# Shaping a minibinder against an RsbRD N-terminal domain protein

A phenylalanine on a helix is the landmark of this site on the RsbT co-antagonist protein RsbRD N-terminal domain-containing protein from Sphingobacterium. Beside that helix lies a loop with another phenylalanine and acidic residues.

Target sequence: MGLSFKKDVLMNWIEEIGKFLRIWTEGHDAFTEPTDPAVFEDAYEKFFEKSRTYFLNLSENELSAYLKTDLQIQQLHPLALTLLFDGLNATDGNQENLLRKAKFILNLAMAETASFAFQDYQYLAMIDNKLKSL

Starting binder, 81 residues: SIERPAEVYVEKRSEFEEIMAEWRAAGLRGTEDYKEIREEMRDFLREYTDAAEEGDLEALEELVEEAEELIRRARRKLRLQ

A model of the two together, with the target as the first chain:
């Protein structure tokens, strides 16, 4: 019940959020119509038990504390991507906020795991390109 | 060095998005040409990513040339509408 239970819960969580994110990570599709904003709101509630507004209101220091105290290291990258795709989709004035947080978390996740996939460079470049245009 | 292919990917993705937005503004979203061009653009983005991950510099150069031809073709077809 100890380590096996926690491992199974975390692995199921990673699998489920991975299924959600695969819409964007495998699609390479920048040309579709905007995603319904409820999709991301539901994802924050389902996977992080927090509202979208909760994340939007975090200062950088509060975000750093949340990442250290509330999440496992394996959850950092999925949160970064959720904020990224929410930010790329956003039309409600929160695009910059979401993208800056996504960048912060993505850099932290890459540093903490010492893992540097090419696709994460693509995500960083996408963030920088979009922020430059704002 | 992997930062440059990532920048190229984003540049082409942005150009593709702009062109396809023009097709949608022209009311052409449902046409077979729109669908075919969109798929070719998606295929480029995937193939470019794969080539960059493999470090295949020759493939990267060839794919950029193909993307530029795809962009020219998409714009030409739009003008002929």
């Amino acid at each position: 019940m100890g380590l096996s239970f926690k491992k199974d819960v975390l692995m199921n969580w990673i699998e489920e959020i991975g299924k959600f994110l695969r819409i964007w990570t495998e699609g390479h599709d920048a040309f579709t119509e905007p995603t319904d904003p409820a999709v991301f709101e539901d994802a924050y509630e389902k996977f992080f038990e927090k509202s979208r507004t909760y994340f939007l209101n975090l200062s950088e220091n509060e975000l750093s504390a949340y990442l250290k105290t509330d999440l496992q290291i394996q959850q950092l990258h999925p949160l970064a991507l959720t904020l990224l795709f929410d930010g790329l989709n956003a039309t409600d004035g929160n695009q910059e906020n979401l993208l800056r947080k996504a960048k912060f978390i993505l850099n932290l996740a890459m540093a903490e795991t010492a893992s540097f996939a090419f696709q994460d460079y693509q995500y960083l470049a996408m963030i920088d390109n979009k922020l430059k245009s704002l | 060095s992997i930062e440059r292919p990532a920048e190229v990917y984003v540049e082409k993705r942005s150009e593709f998005e702009e062109i396809m937005a023009e097709w949608r503004a022209a009311g052409l979203r449902g046409t077979e040409d729109y669908k075919e061009i969109r798929e070719e653009m998606r295929d480029f983005l995937r193939e470019y990513t794969d080539a960059a991950e493999e470090g295949d510099l020759e493939a990267l150069e060839e794919l950029v040339e193909e993307a530029e031809e795809l962009i020219r073709r998409a714009r030409r077809k739009l003008r002929l509408q």

All structures here came from models, and binding effects were predicted from their interfaces, not measured.

The binder's first two helices faced the target's helix from Phe118 to Asn129 and its loop from Gly27 to Glu33. Each mutant was built on and compared with the template, the best design up to that point. All substitutions were in the binder, and target residues are identified as such.

## Tyr9Leu and Ala52Val

Next to the template, the mutant with leucine in place of Tyr9 and valine in place of Ala52 was predicted to bind far worse. Tyr9 had hydrogen-bonded to target His28, which leucine cannot do, and Ala52 had sat against target Phe118, where valine might be crowded. No reliable pose emerged to test either explanation.

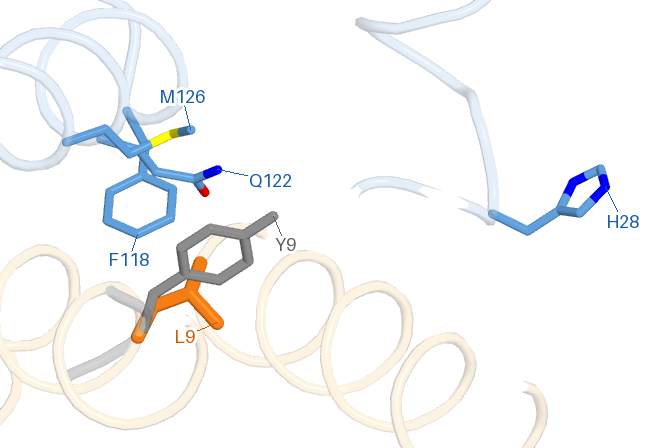
Tyr9Leu near target His28 and Gln122, with the old side chain gray, the new one orange and target residues blue. Dashes in these pictures mark polar contacts in a single prediction; the text goes by what most predictions agree on, which may be fewer bonds.

## Arg13Ala and Arg38Tyr

Alanine in place of Arg13, with tyrosine in place of Arg38, sharply reduced predicted binding. Arg13 had leaned on target Met126, and Arg38 had formed a salt bridge with target Asp29. Losing positive charge near the acidic loop may have mattered, but the mutant could not be placed confidently.

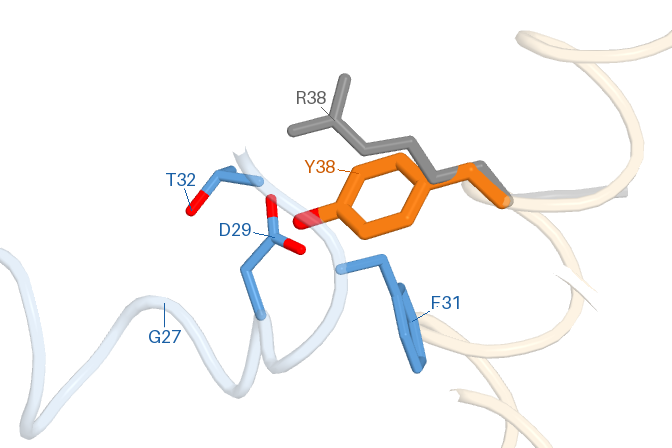
Arg38Tyr, laid onto the template's pose, near target Asp29 and Phe31.

## Arg13Lys and Ala52Ser

Introducing lysine in place of Arg13 and serine in place of Ala52 left predicted affinity essentially unchanged. Lys13 traded contact with target Met126 for a hydrogen bond to the backbone of target Asp29, while Ser52 still touched target Phe118. Preserving charge and small size, respectively, seemed tolerable.

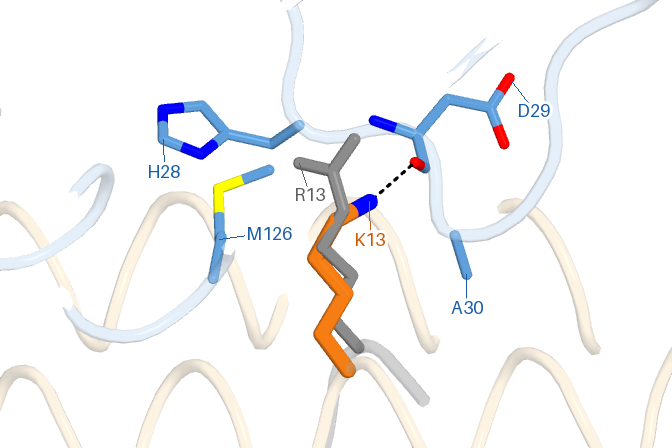
Arg13Lys near target Asp29 and Met126.

## Ala6Arg and Leu45Phe

With arginine in place of Ala6 and phenylalanine in place of Leu45, the binder's predicted grip was far weaker. Ala6 had nestled among target Phe118, Tyr121 and Gln122, and Leu45 against target His28. Either larger side chain might have obstructed docking, though no dependable pose showed this.

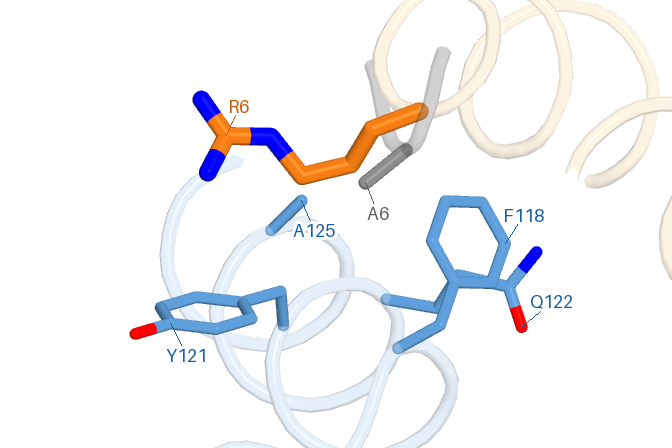
Ala6Arg near target Phe118, Tyr121 and Gln122.

## Arg13Gln and Arg42Lys

The mutant with glutamine in place of Arg13 and lysine in place of Arg42 was predicted to bind worse than the template. Gln13 moved from target Met126 to Ala30. Lys42 kept the salt bridge to target Asp29 and touched target Phe31 instead of Gly27. The charge lost at position 13 was a plausible, unisolated cause.

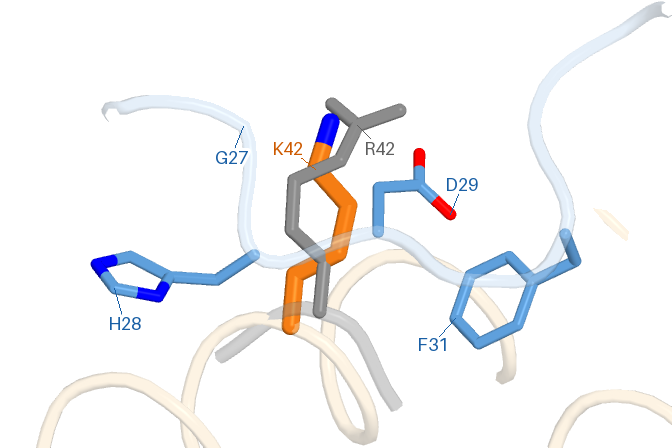
Arg42Lys near target Gly27, Asp29 and Phe31.

## Ala6Val and Arg13Glu

Valine in place of Ala6, with glutamate in place of Arg13, cut predicted binding sharply. The pose was uncertain. Valine could have crowded the target's helix, and glutamate could have been repelled by its acidic loop.

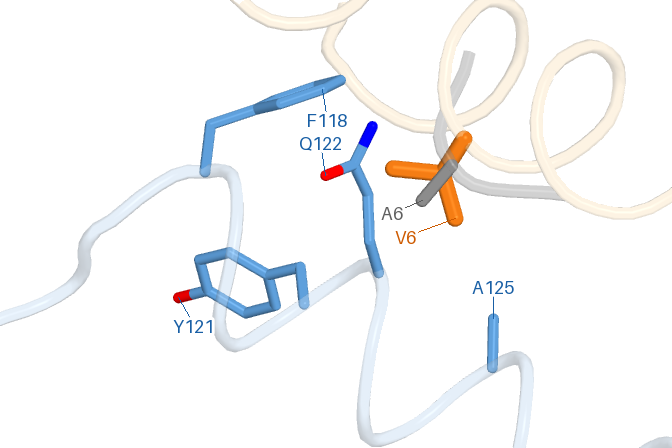
Ala6Val near target Phe118, Tyr121 and Gln122.

## Ile2Phe and Arg42Lys

Introducing phenylalanine in place of Ile2 and lysine in place of Arg42 greatly increased predicted affinity. Phe2 kept isoleucine's contacts with target Phe118 and Tyr121 and also reached Ala117. Lys42 lay against target Asp29 and Phe31, without the former salt bridge. Broader nonpolar packing may have helped, although neither substitution was tested alone. This mutant became the template.

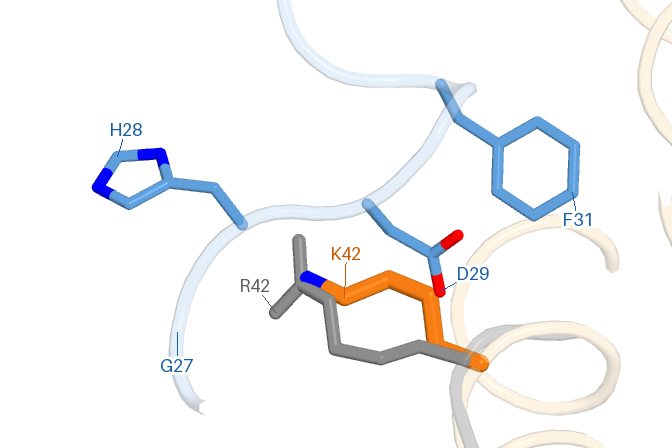
Arg42Lys near target Asp29 and Phe31.

## Ala52Gly

With glycine in place of Ala52, the binder was predicted to grip the target better. Gly52 only grazed target Phe118, but binder Tyr48 now packed against that ring, and binder Thr49 shifted its packing from it to target Gln119 and Gln122. Removing the methyl group apparently let the helices settle differently, despite a lost hydrogen bond from binder Ser14 to target Asn129. Gly52 was carried forward.

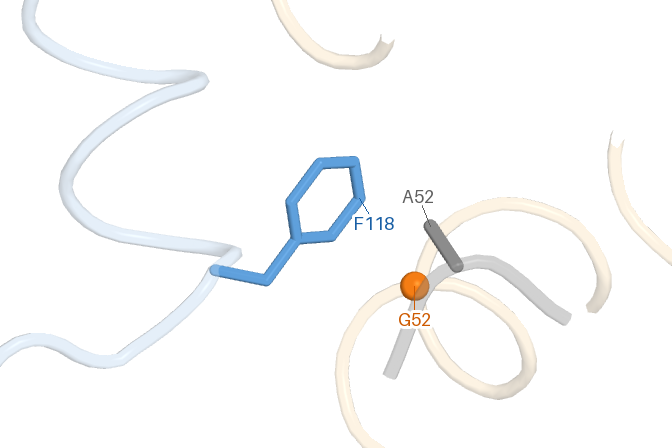
Ala52Gly beside target Phe118.

## Tyr48Phe and Thr49Val

Compared with this template, the mutant with phenylalanine in place of Tyr48 and valine in place of Thr49 was predicted to bind far worse. Both substitutions removed a hydroxyl. Phe48 still met target Phe118, whereas Val49 lost threonine's hydrogen bond to target Gln122 and made only faint contact, making it the likelier cause.

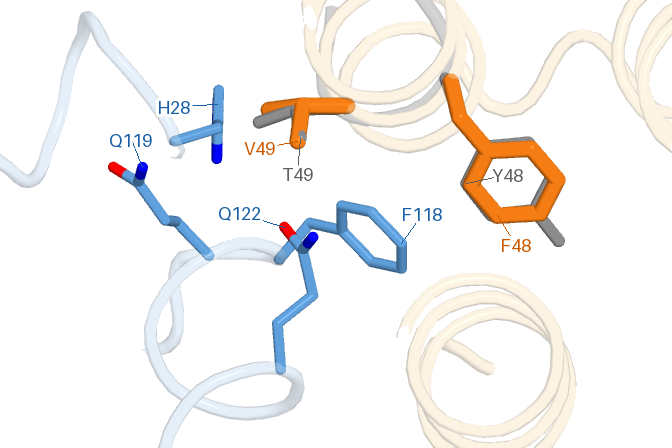
Thr49Val and Tyr48Phe near target Phe118, Gln119 and Gln122.

## Tyr9Asn and Thr49Leu

Asparagine in place of Tyr9, with leucine in place of Thr49, greatly reduced predicted binding. Asn9 still touched target Gln122, but Leu49 lost that residue and kept only target Gln119. This again suggested a need for threonine's hydroxyl, though losing the tyrosine ring may also have hurt.

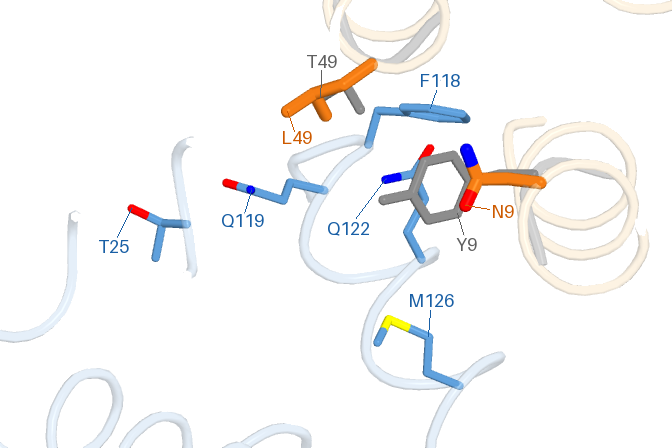
Thr49Leu and Tyr9Asn near target Gln119 and Gln122.

## Val10Thr and Glu53Asp

Introducing threonine in place of Val10 and aspartate in place of Glu53 decreased predicted affinity. Thr10 kept valine's contacts with target Ala125, Met126 and Asn129, but brought polarity to a largely nonpolar patch. Asp53, apparently too short, lost glutamate's hydrogen bonds to the backbone of target Phe118 and Gln119.

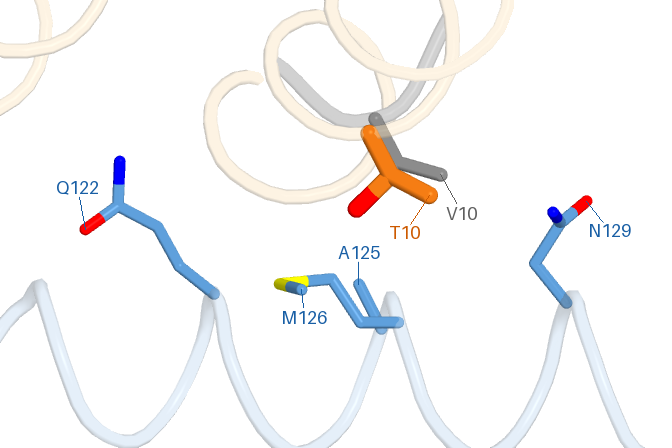
Val10Thr near target Ala125, Met126 and Asn129.

## Phe2Ala and Phe16Val

With alanine in place of Phe2 and valine in place of Phe16, the predicted grip was about the same. Ala2 lost target Ala117 but still touched Phe118 and Tyr121, and Val16 stayed against target Phe31. Neither binder ring seemed essential, which cautioned against crediting Phe2 alone for the earlier gain. The template was retained.

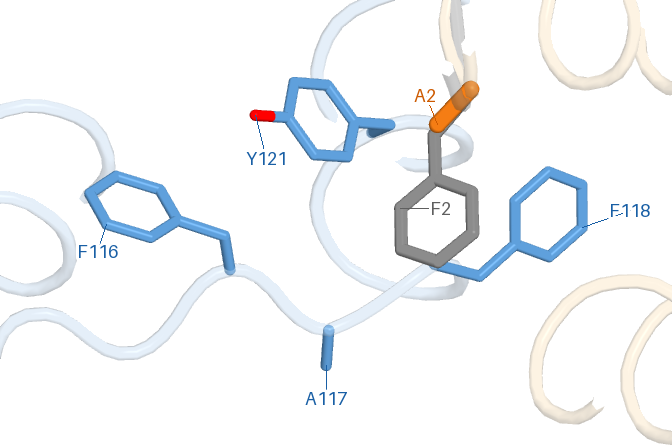
Phe2Ala near target Ala117, Phe118 and Tyr121.

## Phe2Tyr and Gly52Lys

Next to the template, the mutant with tyrosine in place of Phe2 and lysine in place of Gly52 was predicted to bind worse. Tyr2 kept the same partners. Lys52 lay on target Phe118, while binder Tyr48 lost that ring and binder Glu53 lost its hydrogen bond to the same residue's backbone. The long side chain probably displaced useful packing, outweighing new contacts with the target's loop.

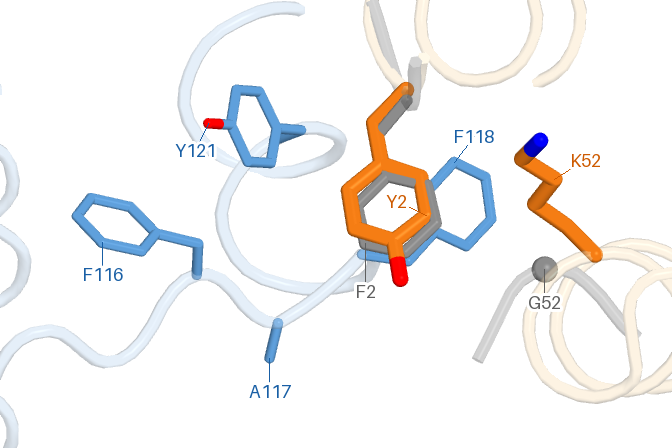
Phe2Tyr and Gly52Lys near target Ala117, Phe118 and Tyr121.

## Ala6Phe and Arg13His

Phenylalanine in place of Ala6, with histidine in place of Arg13, lowered predicted binding sharply. Phe6 added contact with target Phe118, and His13 with target Asp29 and Phe31, but binder Phe2 lost its hold on target Ala117, Phe118 and Tyr121. Bulk at position 6 may have pried the helix end away, and histidine would also carry little of arginine's charge.

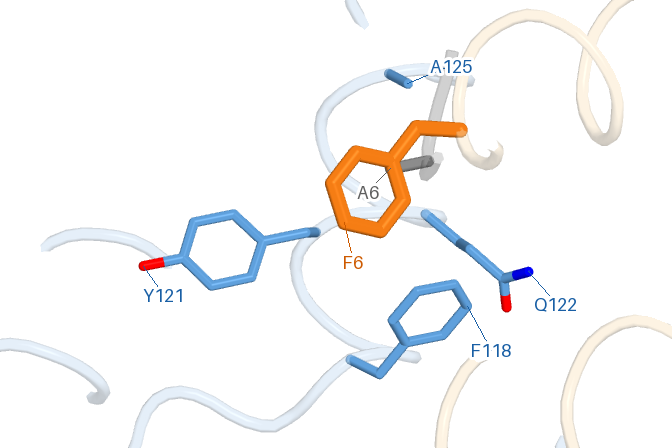
Ala6Phe near target Phe118, Tyr121 and Gln122.

## Pro5Arg

Introducing arginine in place of Pro5 left predicted affinity about where it was. Arg5 packed against target Phe118 as proline had, presumably through its aliphatic stem. It was not kept.

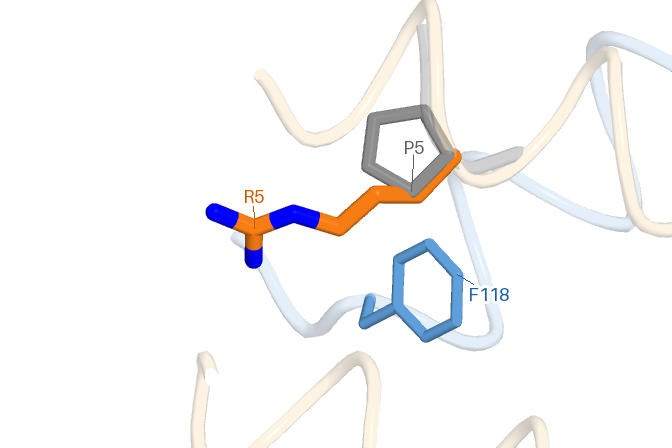
Pro5Arg beside target Phe118.

## Glu3Pro

With proline in place of Glu3, the binder was predicted to hold the target about equally well. Pro3 still touched target Tyr121, while binder Phe2 moved to target Leu124, Ala125 and Asp128. This end of the helix seemed to have alternative resting places. The template stood.

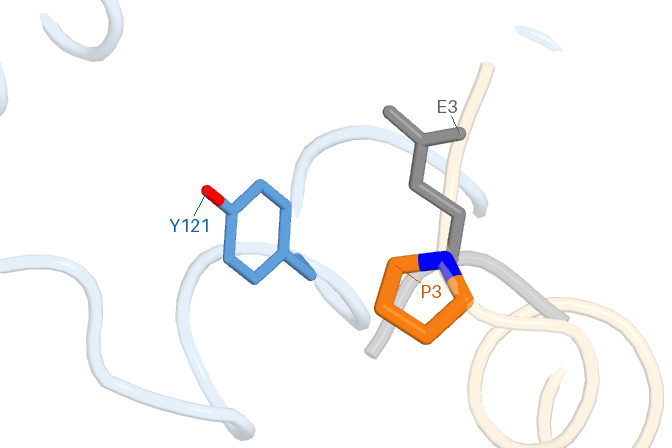
Glu3Pro beside target Tyr121.

## Glu61Ala and Leu70Ile

The mutant with alanine in place of Glu61 and isoleucine in place of Leu70 was predicted to bind better than the template. Both positions lay in the third helix, without steady target contact before or after. Elsewhere, binder Arg13 reached target Phe31, and binder Arg38 gained hydrogen bonds to the backbone of target His28 and Phe31. The contacts did not explain how these distant substitutions acted. Both were kept.

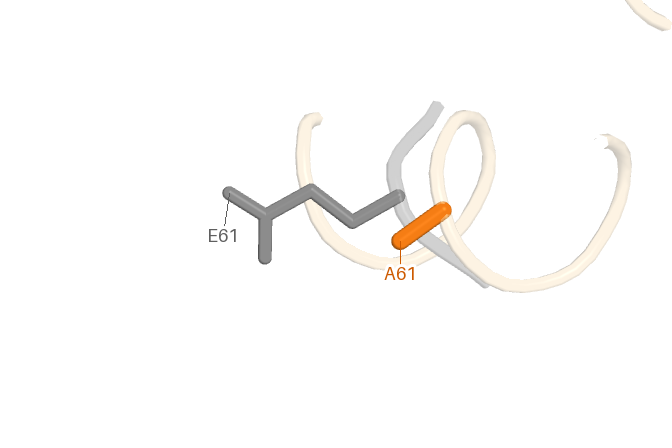
Glu61Ala, with no target residue close enough to be drawn.

## The resulting design

That last mutant was the best overall, carrying Phe2, Lys42, Gly52, Ala61 and Ile70. Its interface was modelled confidently, and it was predicted to bind far better than the starting design.

Final sequence: SFERPAEVYVEKRSEFEEIMAEWRAAGLRGTEDYKEIREEMKDFLREYTDAGEEGDLEALAELVEEAEEIIRRARRKLRLQ

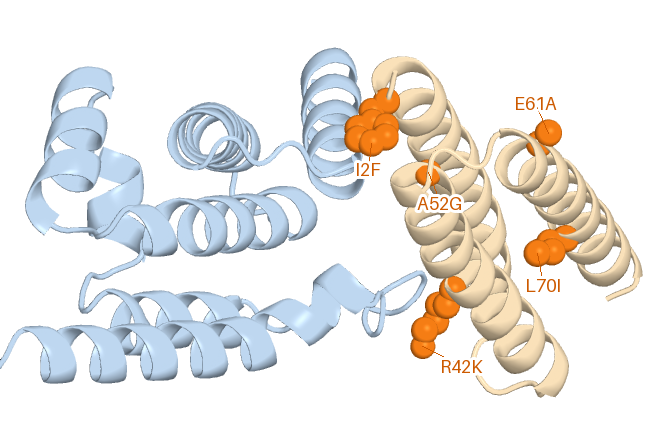
The final complex, with the target pale blue, the binder pale orange and side chains that differ from the start as orange spheres.

## What the predictions favored

At the target's helix, the predictions favored room around Phe118: glycine at binder position 52, with Tyr48 against the ring. Binder Thr49 supplied a hydroxyl for target Gln122, and binder Glu53 had the length to reach the backbone of target Phe118. Small Ala6, aromatic Tyr9 and nonpolar Val10 completed that face, while binder positions 2, 3 and 5 accepted varied side chains.

At the target's loop, Phe31 was surrounded by binder Arg13, Phe16, Glu17, Met20, Arg38, Met41, Lys42 and Leu45. The predictions favored a positive residue at position 13 and tolerated valine at 16. Binder Arg38 hydrogen-bonded to the loop's backbone, and binder Arg29 paired with target Glu33.

The predictions argued against enlarging position 6, removing the hydroxyl at 49, shortening 53, placing a long side chain at 52 or removing the positive charge at 13. Each of these warnings came from paired substitutions and remains an inference.